# Redesigning a minibinder against a ClpX-type ZB domain

The target is a ClpX-type ZB domain-containing protein from Chloroflexota.

Target sequence: MTNKKRLRGIFLCSFCNKNRDQVQRLIAGPNVFICDECIGLFSHRSSEELEAVNARARRKAPRSIYQCSFCGKKESQVPRFFVGPGEVHICGECIALCCEIIDEESYFPPSQ

Starting binder sequence: NKFKERRFIRKLFKLYNKRMDAIEEGDYEKVLEIMQKVVEIDKKRKFSDSKEMYAEAVKDYILELIDQNKIEEAEKVYKDYEEFMKSVQ

A model of the two together, with the target as the first chain:
Amino acid sequence: MTNKKRLRGIFLCSFCNKNRDQVQRLIAGPNVFICDECIGLFSHRSSEELEAVNARARRKAPRSIYQCSFCGKKESQVPRFFVGPGEVHICGECIALCCEIIDEESYFPPSQ
Amino acid sequence: NKFKERRFIRKLFKLYNKRMDAIEEGDYEKVLEIMQKVVEIDKKRKFSDSKEMYAEAVKDYILELIDQNKIEEAEKVYKDYEEFMKSVQ
């Protein structure tokens, strides 16, 4: 038998690589994560800033098709789209859902 | 319909966030329960790897049970996995 590891919860923001201890909130999707800092950054970017950031990210990792890593919608199907490092991307609708989840937690904090 | 799609994605987000918490608590059975719900909801969609994620979680739990010398329980987990996967074909 090889070395058996326990299930390990190492969760890093897929966009900035900070771990859960380094951020206030980490939102999970299918095999991807986004922290509150990145959500805030993307939420507040103008269309011009977004275009510049996306162009830079595309040069580092060119793709023929860009899809949201959280919901699967193509870039062409959404009004706002955020190109991340490597294969990771998020659309504006998923950013809005992340904001909603964070806002709900502010009104109904964990029972602890 | 885009309202149904949004509610579906929101539900998946909440399940994945509960999964993250269950993993940190080391609650393997909760992880598997959550992943079964995800697979059932997502079984007709093409962009999610939920069946593969469920299978990986089952493997992790089985290995943990084997490490604890709980072989009978590990066998039951595997049999439950096989039965579930047939049910979501």

All structures here are computed models, and each change in binding is a prediction drawn from how confidently a model scores that variant's interface; nothing was measured.

## R6N

This substitution replaces Arg6, near the start of the binder's first helix, with asparagine. The predicted effect is negative. In the starting design, Arg6 lies against target Leu97 and forms a salt bridge with target Glu100. Asn6 keeps only a slight contact with Leu97 and loses the charge pairing. Asparagine is shorter and uncharged, which probably leaves it unable to satisfy both the hydrophobic and the acidic neighbor. Arg6 stays in the parent sequence.

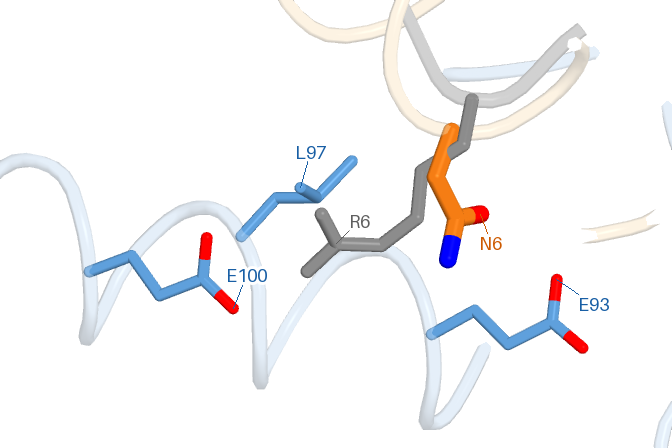
Close-up of R6N with target residues Glu93, Leu97 and Glu100 in blue, the old side chain in gray and the new one in orange. Throughout, dashed lines are the polar contacts of just the one model drawn; the text counts only contacts that most of the models share.

## N17W + R45Y

Asn17 sits midway along helix 1, and Arg45 is at the end of helix 2. Changing them to tryptophan and tyrosine together has a negative predicted effect. Asn17 originally hydrogen-bonds to target Arg25 and to the backbone of target Ala28, while also touching Ile27 and Ala28. Trp17 has only light contact with target Arg20 and Ala28. At position 45, a marginal arginine contact with target Cys71 disappears. Nearby, binder Met20 loses target Leu26. Tryptophan's bulk may fit poorly where asparagine sat, but the pair was tested together, so the blame cannot be divided. Neither substitution is kept.

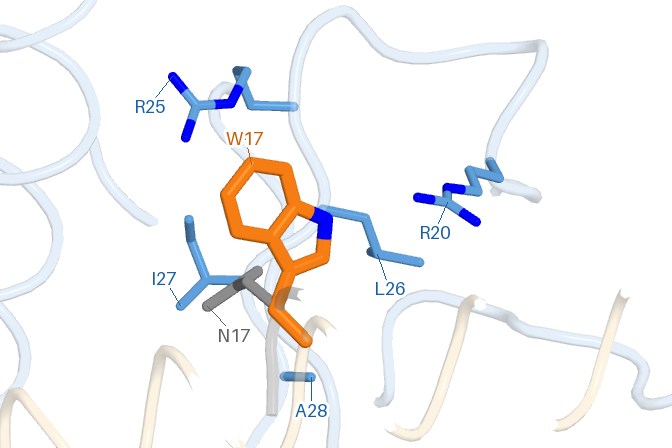
Close-up of N17W with target residues Arg20, Arg25, Leu26, Ile27 and Ala28.

## F13N

Phe13 is on helix 1, and here it becomes asparagine. This design is predicted to bind less well than the parent sequence. Phe13 is surrounded by target Phe70, Cys94, Leu97, Cys98 and Ile101, a largely hydrophobic group. Asn13 has only faint contacts with Ala28, Phe70 and Ile101. Binder Phe47 picks up contacts with target Pro30 and Phe70, but these do not make up the difference. The likely reason is polarity: asparagine offers little to a greasy pocket. Phe13 remains.

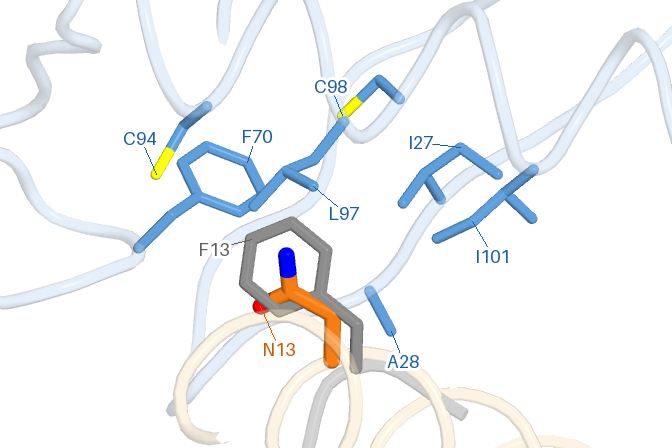
Close-up of F13N with target residues Ile27, Ala28, Phe70, Cys94, Leu97, Cys98 and Ile101.

## D21S + I23F

Both positions are in the second half of helix 1. The predicted effect of the pair is neutral. Asp21 begins in a salt bridge with target Arg20, and Ser21 makes no lasting contact with the target. Ile23 touches target Leu7, Arg8 and Phe11; Phe23 holds on to Leu7 and Phe11. Since phenylalanine is also hydrophobic, it can plausibly stand in for isoleucine there. A salt bridge between binder Glu64 and target Arg6 is lost as well, again without a visible penalty. With no gain, the parent sequence is unchanged.

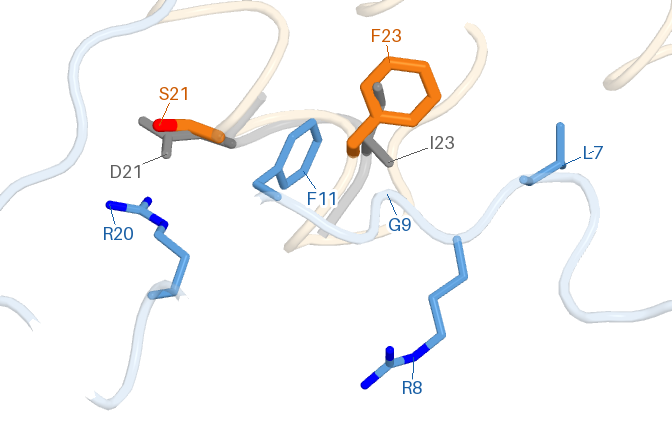
Close-up of I23F and D21S with target residues Leu7, Arg8, Gly9, Phe11 and Arg20.

## M20D + L63W

Met20 is on helix 1 and Leu63 on helix 3. Putting aspartate at the first and tryptophan at the second gives a strongly negative predicted effect. Met20 nestles among target Phe11, Arg20, Leu26, Ala28 and Phe33, whereas Leu63 has no lasting target contact. In the variant, neither new side chain is placed reliably, so its contacts cannot be read. A negative charge in a mostly hydrophobic pocket is a reasonable suspect, although the tryptophan came with it and could contribute. Both original residues stay.

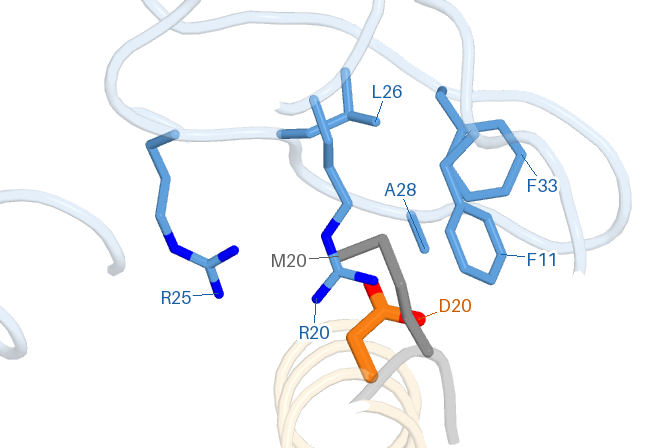
Close-up of M20D with target residues Phe11, Arg20, Arg25, Leu26, Ala28 and Phe33.

## R6Y + E24S

This design returns to position 6 with tyrosine and also changes Glu24, farther along helix 1, to serine. Its predicted effect is neutral. Tyr6 still rests against target Leu97 and exchanges the salt bridge with Glu100 for a hydrogen bond. Glu24 originally contacts target Phe11 and pairs with target Arg20; Ser24 retains only a hydrogen bond to Arg20. Tyrosine combines an aromatic ring with a polar hydroxyl, which may explain how it serves both of Arg6's neighbors. The pair is not carried forward.

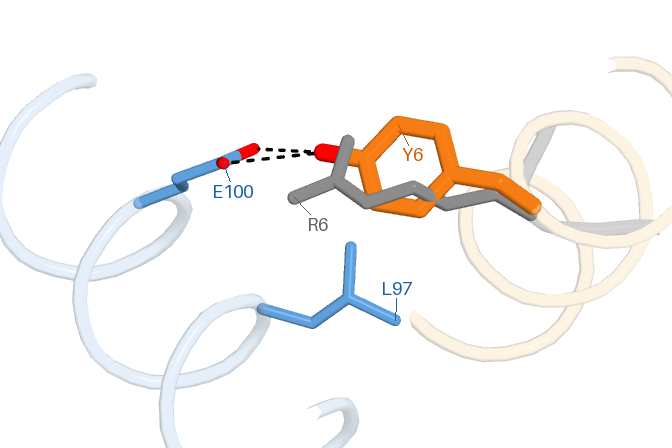
Close-up of R6Y with target residues Leu97 and Glu100.

## Y16F + Y28E

Tyr16 is in the middle of helix 1, and Tyr28 is near the start of helix 2. Together, these substitutions are predicted to leave binding about where it was. Phe16 keeps every contact Tyr16 had, with target Ala28, Gly29 and Pro30. It still has the aromatic ring, so the hydroxyl is probably not essential. Glu28, by contrast, loses both the contact with target Leu7 and the hydrogen bond to that residue's backbone. The losses around Leu7 are not reflected in the overall prediction. The parent sequence keeps both tyrosines.

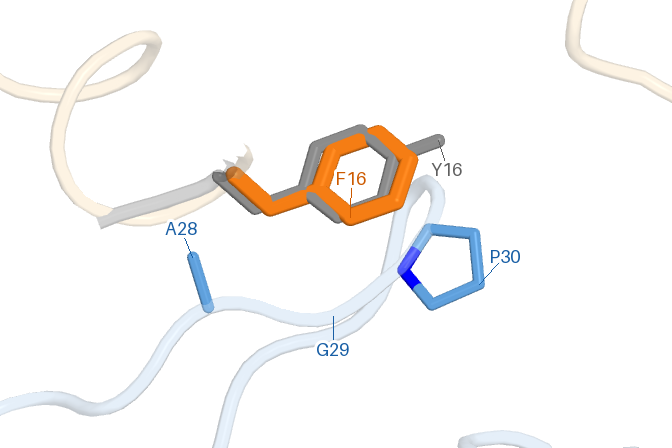
Close-up of Y16F with target residues Ala28, Gly29 and Pro30.

## R6Y + I9V

Tyrosine appears again at position 6, now alongside a valine in place of Ile9, one turn later on helix 1. The predicted effect is neutral. Tyr6 again touches target Leu97 and hydrogen-bonds to Glu100. Val9 meets the same two target residues as Ile9, Cys71 and Leu97. Valine is slightly smaller but equally hydrophobic, consistent with that close match. Binder Phe13 and Phe47 each gain a contact, with target Ile27 and Phe70, while the Glu64 salt bridge to target Arg6 is lost. Neither substitution enters the parent sequence.

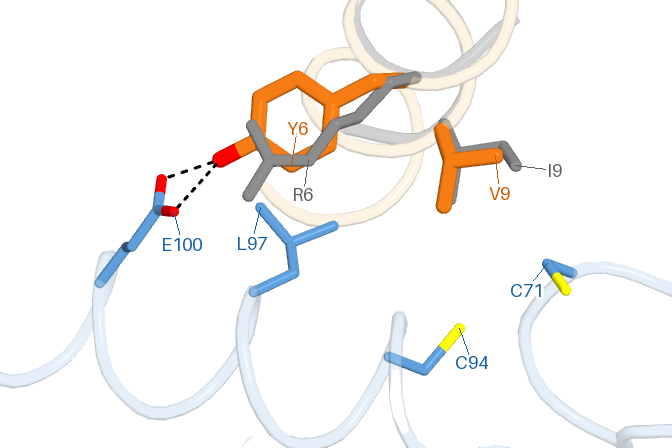
Close-up of R6Y and I9V with target residues Cys71, Cys94, Leu97 and Glu100.

## N17T

Here Asn17, in the middle of helix 1, becomes threonine, with nothing else altered. The predicted effect is positive. On paper the residue gives things up: the hydrogen bond to target Arg25 and the contacts with Ile27 and Ala28 go, leaving the hydrogen bond to the backbone of Ala28. Its neighbors gain, however. Binder Phe13 reaches target Ile27, Lys14 touches Ile101, and Ser48 meets Pro30. Those gains may contribute, but the contacts do not clearly explain the improvement. Thr17 joins the parent sequence.

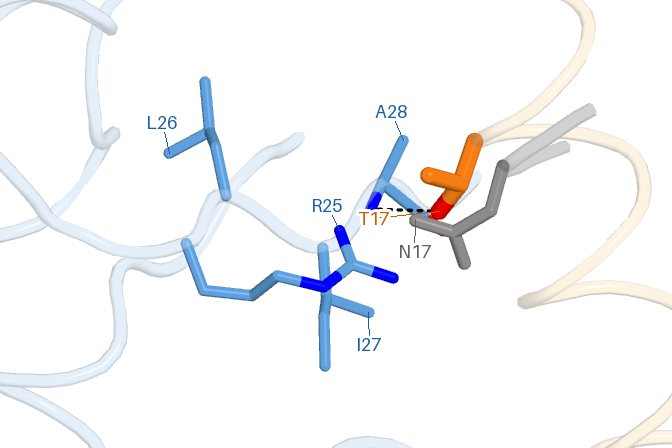
Close-up of N17T with target residues Arg25, Leu26, Ile27 and Ala28.

## K46G

Lys46 is in the loop after helix 2, and glycine replaces it. The predicted effect is negative, even though neither residue makes a lasting contact with the target. The differences lie next door. Binder Arg45 loses its hydrogen bond to the backbone of target Cys71, and binder Phe47 loses contact with target Ser69 and Gly72. Glycine is the most flexible residue, so it may loosen the loop that presents these neighbors. Lys46 is retained.

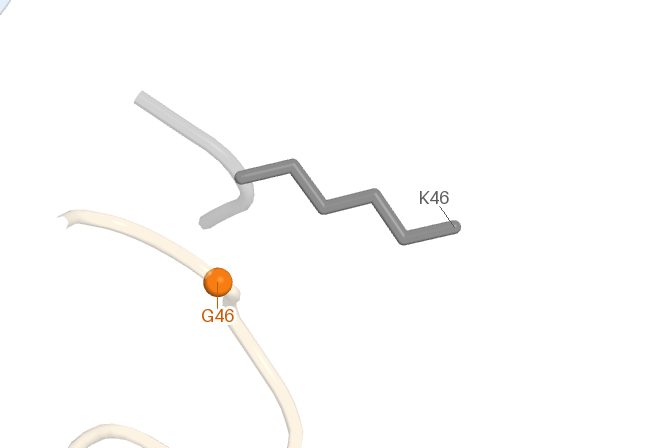
Close-up of K46G, where no target residue is close enough to be drawn.

## F13Y + L63Q

Position 13 now receives tyrosine, while Leu63 on helix 3 becomes glutamine. The predicted effect is negative. In the current parent sequence, Phe13 touches target Ile27, Phe70, Cys94, Leu97, Cys98 and Ile101; Tyr13 keeps only Phe70, Cys94 and Ile101. Leu63 lies against target Arg6, and Gln63 does not. Binder Arg45 also loses its hydrogen bond to the Cys71 backbone. Tyrosine's added hydroxyl may be unwelcome among such hydrophobic neighbors, but the shared test leaves its part uncertain. Both substitutions are dropped.

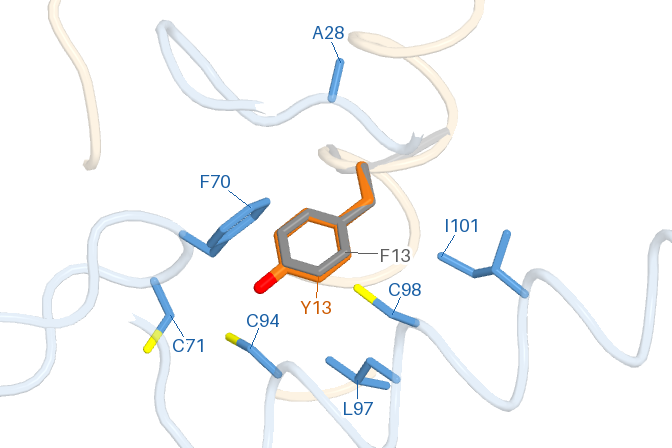
Close-up of F13Y with target residues Ala28, Phe70, Cys71, Cys94, Leu97, Cys98 and Ile101.

## E24Y

Glu24, late in helix 1, is replaced by tyrosine. The predicted effect is neutral. Glu24 touches target Phe11 and forms a salt bridge with target Arg20. Tyr24 makes a broader set of contacts, with target Lys4, Leu7, Phe11 and Arg20, plus a hydrogen bond to target Asp21. Yet the binder also shifts on the target, and Phe13 loses Ile27 and Cys98 while Ile23 loses Leu7. The new contacts may simply be offset by those losses. Glu24 stays in the parent sequence.

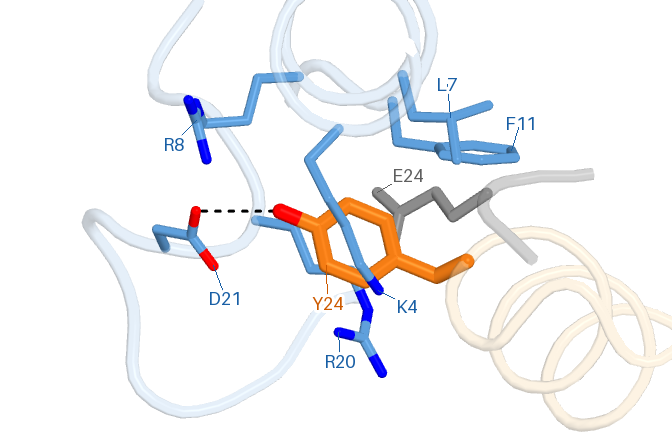
Close-up of E24Y with target residues Lys4, Leu7, Arg8, Phe11, Arg20 and Asp21.

## F13L + F47K

Two phenylalanines change at once: Phe13 on helix 1 to leucine, and Phe47 in the loop after helix 2 to lysine. The predicted effect is positive. Leu13 covers less ground than Phe13 but still touches target Phe70, Leu97 and Ile101. Phe47 had contacts with target Gln67, Ser69, Phe70, Cys71 and Gly72, and Lys47 has none that last. Leucine is smaller yet still hydrophobic, which plausibly suits the pocket at position 13. The test cannot say which substitution brings the gain, or whether both do, and the lost contacts do not explain it. Leu13 and Lys47 join Thr17 in the parent sequence.

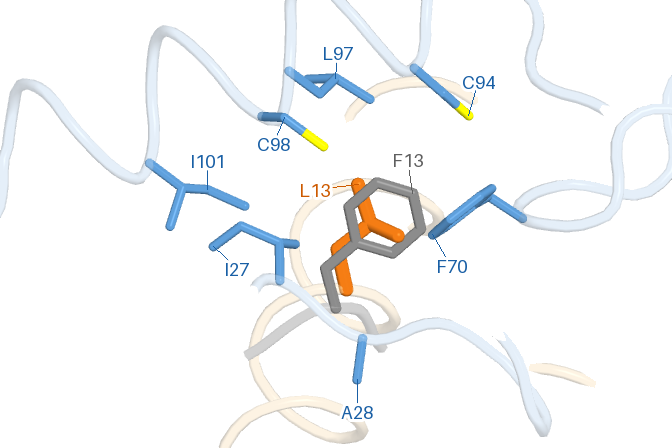
Close-up of F13L with target residues Ile27, Ala28, Phe70, Cys94, Leu97, Cys98 and Ile101.

## R45E + L63I

Arg45, at the end of helix 2, becomes glutamate, and Leu63 on helix 3 becomes isoleucine. The predicted effect is negative. Arg45 hydrogen-bonds to the backbone of target Cys71, and Glu45 makes no lasting contact. Leu63 only grazes target Arg6, a contact that Ile63 also loses. A new salt bridge between binder Glu5 and target Lys73 does not rescue the design. Losing the Cys71 hydrogen bond is the more substantial change and may matter most, though the two substitutions were not separated. The parent sequence keeps Arg45 and Leu63.

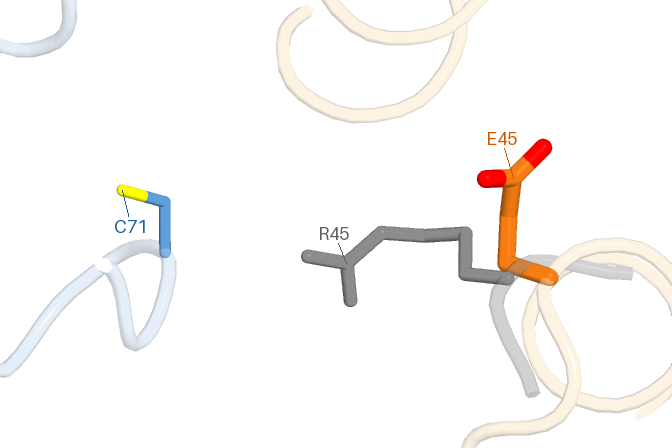
Close-up of R45E with target residue Cys71.

## T17N

This substitution puts the original asparagine back at position 17, now beside Leu13 and Lys47. The predicted effect is negative. Asn17 regains its hydrogen bond to target Arg25 and its contacts with Ile27 and Ala28, and it keeps the hydrogen bond to the Ala28 backbone. Elsewhere, binder Met20 gains Ala28 and Met53 gains Asn31. By contact count this should look better, so the contacts do not explain the result. It does agree with the earlier N17T comparison, this time in a different background. Thr17 stays.

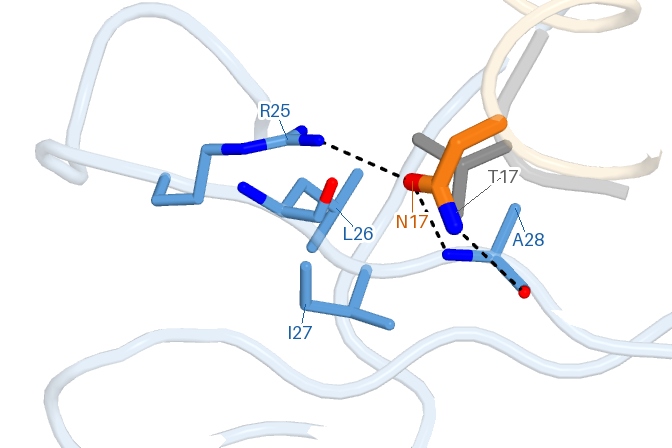
Close-up of T17N with target residues Arg25, Leu26, Ile27 and Ala28.

## E25Q

Glu25 is near the end of helix 1, and glutamine takes its place. The predicted effect is neutral. Glu25 has no lasting contact with the target; Gln25 comes just close enough to graze Gln112, the target's last residue. The two side chains are similar in size, and removing a charge that has no partner would be expected to matter little. Glu25 is kept.

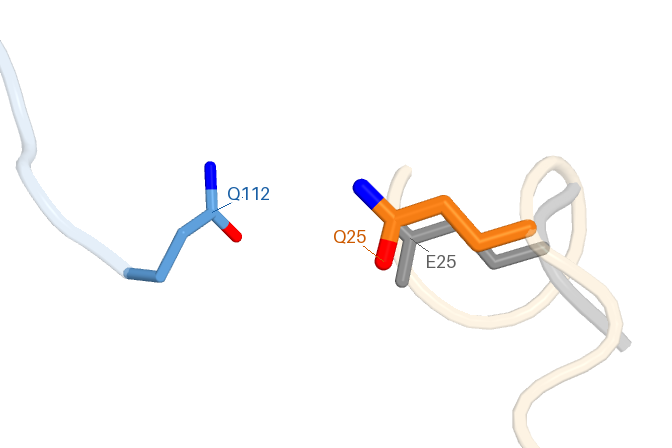
Close-up of E25Q with target residue Gln112.

## D67N

Asp67, on helix 3, is changed to asparagine. Again the predicted effect is neutral. Asp67 forms a salt bridge with target Arg6, and the uncharged Asn67 makes no lasting contact. Binder Tyr28 also lets go of target Leu7. Binder Glu64 pairs with the same target arginine in the parent sequence, which may make the charge at position 67 partly redundant. The aspartate stays.

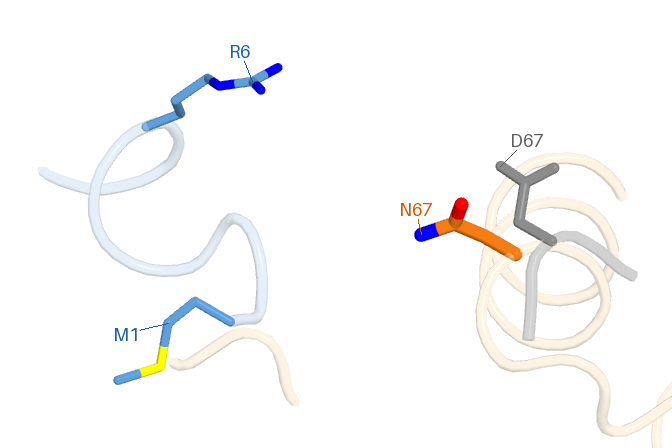
Close-up of D67N with target residues Met1 and Arg6.

## K14V

Valine replaces Lys14 on helix 1. This design is predicted to bind about as well as the parent sequence. Lys14 lies along target Ile101 and forms a salt bridge with target Glu104. Val14 gives up the charge pairing but keeps the contact with Ile101, as its hydrophobic side chain would suggest. The loss of one salt bridge therefore carries no clear predicted cost here. Lys14 remains in place.

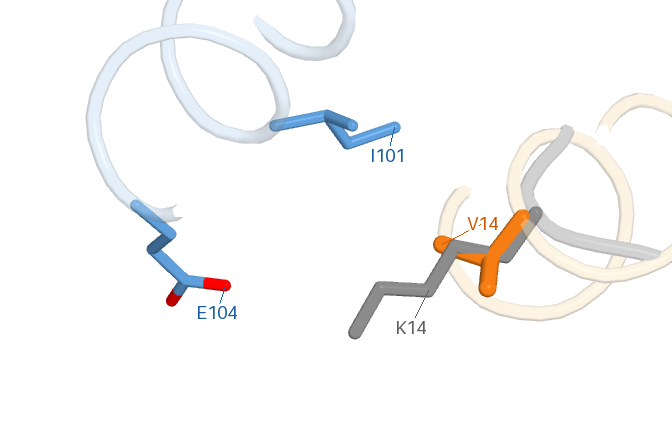
Close-up of K14V with target residues Ile101 and Glu104.

## R6M + Y16T

Two helix 1 residues change together, Arg6 to methionine and Tyr16 to threonine. The predicted effect is negative. Arg6 pairs with target Glu93 and Glu100 and covers Leu97; Met6 loses all three and touches target Lys73 instead. Thr16 forms a hydrogen bond to the backbone of Ala28 but no longer reaches Gly29 or Pro30. Binder Arg45 also loses its hydrogen bond to Cys71. Methionine cannot pair with the acidic residues, a likely contributor, but the smaller residue at 16 may share the blame. The parent sequence is unchanged.

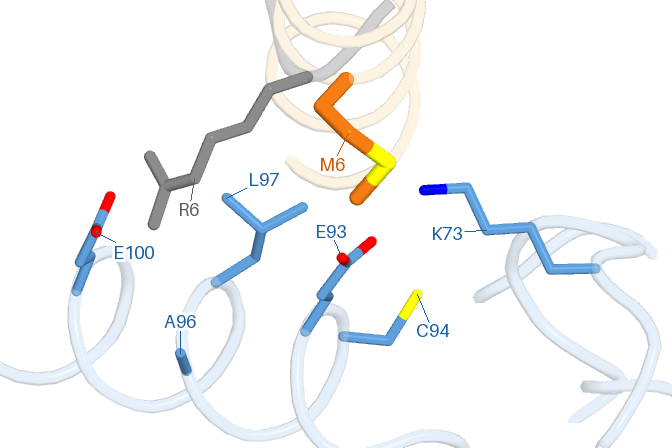
Close-up of R6M with target residues Lys73, Glu93, Cys94, Ala96, Leu97 and Glu100.

## The final design

The best design carries N17T, F13L and F47K, and its predicted improvement over the starting design is large.

Final binder sequence: NKFKERRFIRKLLKLYTKRMDAIEEGDYEKVLEIMQKVVEIDKKRKKSDSKEMYAEAVKDYILELIDQNKIEEAEKVYKDYEEFMKSVQ

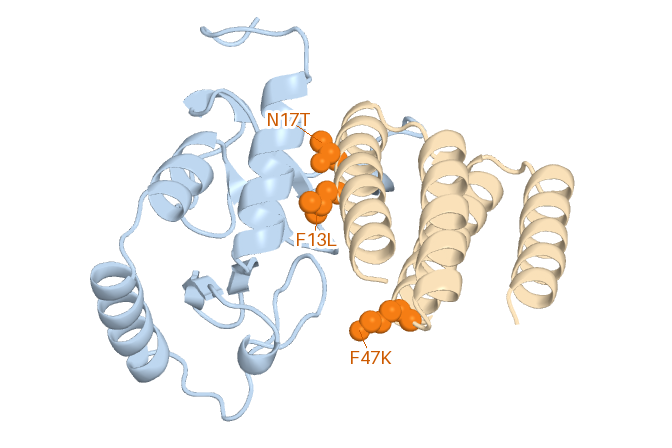
The whole final complex, with the target in pale blue, the binder in pale orange, and the side chains that differ from the start as orange spheres.

## What this target wants from a binder

The predictions favor a first helix that carries most of the interface, with hydrophobic side chains facing the target's greasy patches and charged ones beside its acidic and basic residues.

Position 13 faces target Phe70, Leu97 and Ile101. It favors a purely hydrophobic side chain: asparagine does worse, tyrosine does worse alongside a second change, and leucine appears in an improved pair. Position 20 fills the pocket formed by target Phe11, Leu26 and Phe33. Methionine is the safe choice there, and aspartate is best avoided, although its large predicted loss came with L63W. Position 9 also calls for a hydrophobic residue, with isoleucine and valine making the same contacts.

Position 6 needs a side chain that can cover target Leu97 and also engage Glu100. Arginine does both, and tyrosine appears able to replace it. Asparagine falls short, and methionine fares poorly in a pair. Position 16 seems to want an aromatic ring against Ala28, Gly29 and Pro30; phenylalanine is tolerated, while threonine is doubtful.

At position 17, threonine is favored over asparagine in both direct comparisons. It keeps a hydrogen bond to the Ala28 backbone, but the reason for its advantage remains open. Tryptophan looks unsuitable, with the caveat that it was tested beside R45Y.

At position 45, arginine can hydrogen-bond to the Cys71 backbone, and the designs that lose this bond all fare worse, though each has other changes too. Glycine at neighboring position 46 is best avoided. Position 47 does not appear to need phenylalanine, since lysine is part of an improved pair.

Not every charge pair earns its place. Single substitutions at positions 14, 24 and 67 remove salt bridges to target Glu104, Arg20 and Arg6 with no clear predicted cost. The broader lesson is that counting contacts is a poor guide: protecting the hydrophobic core of helix 1 is a better first priority than adding contacts at its edges.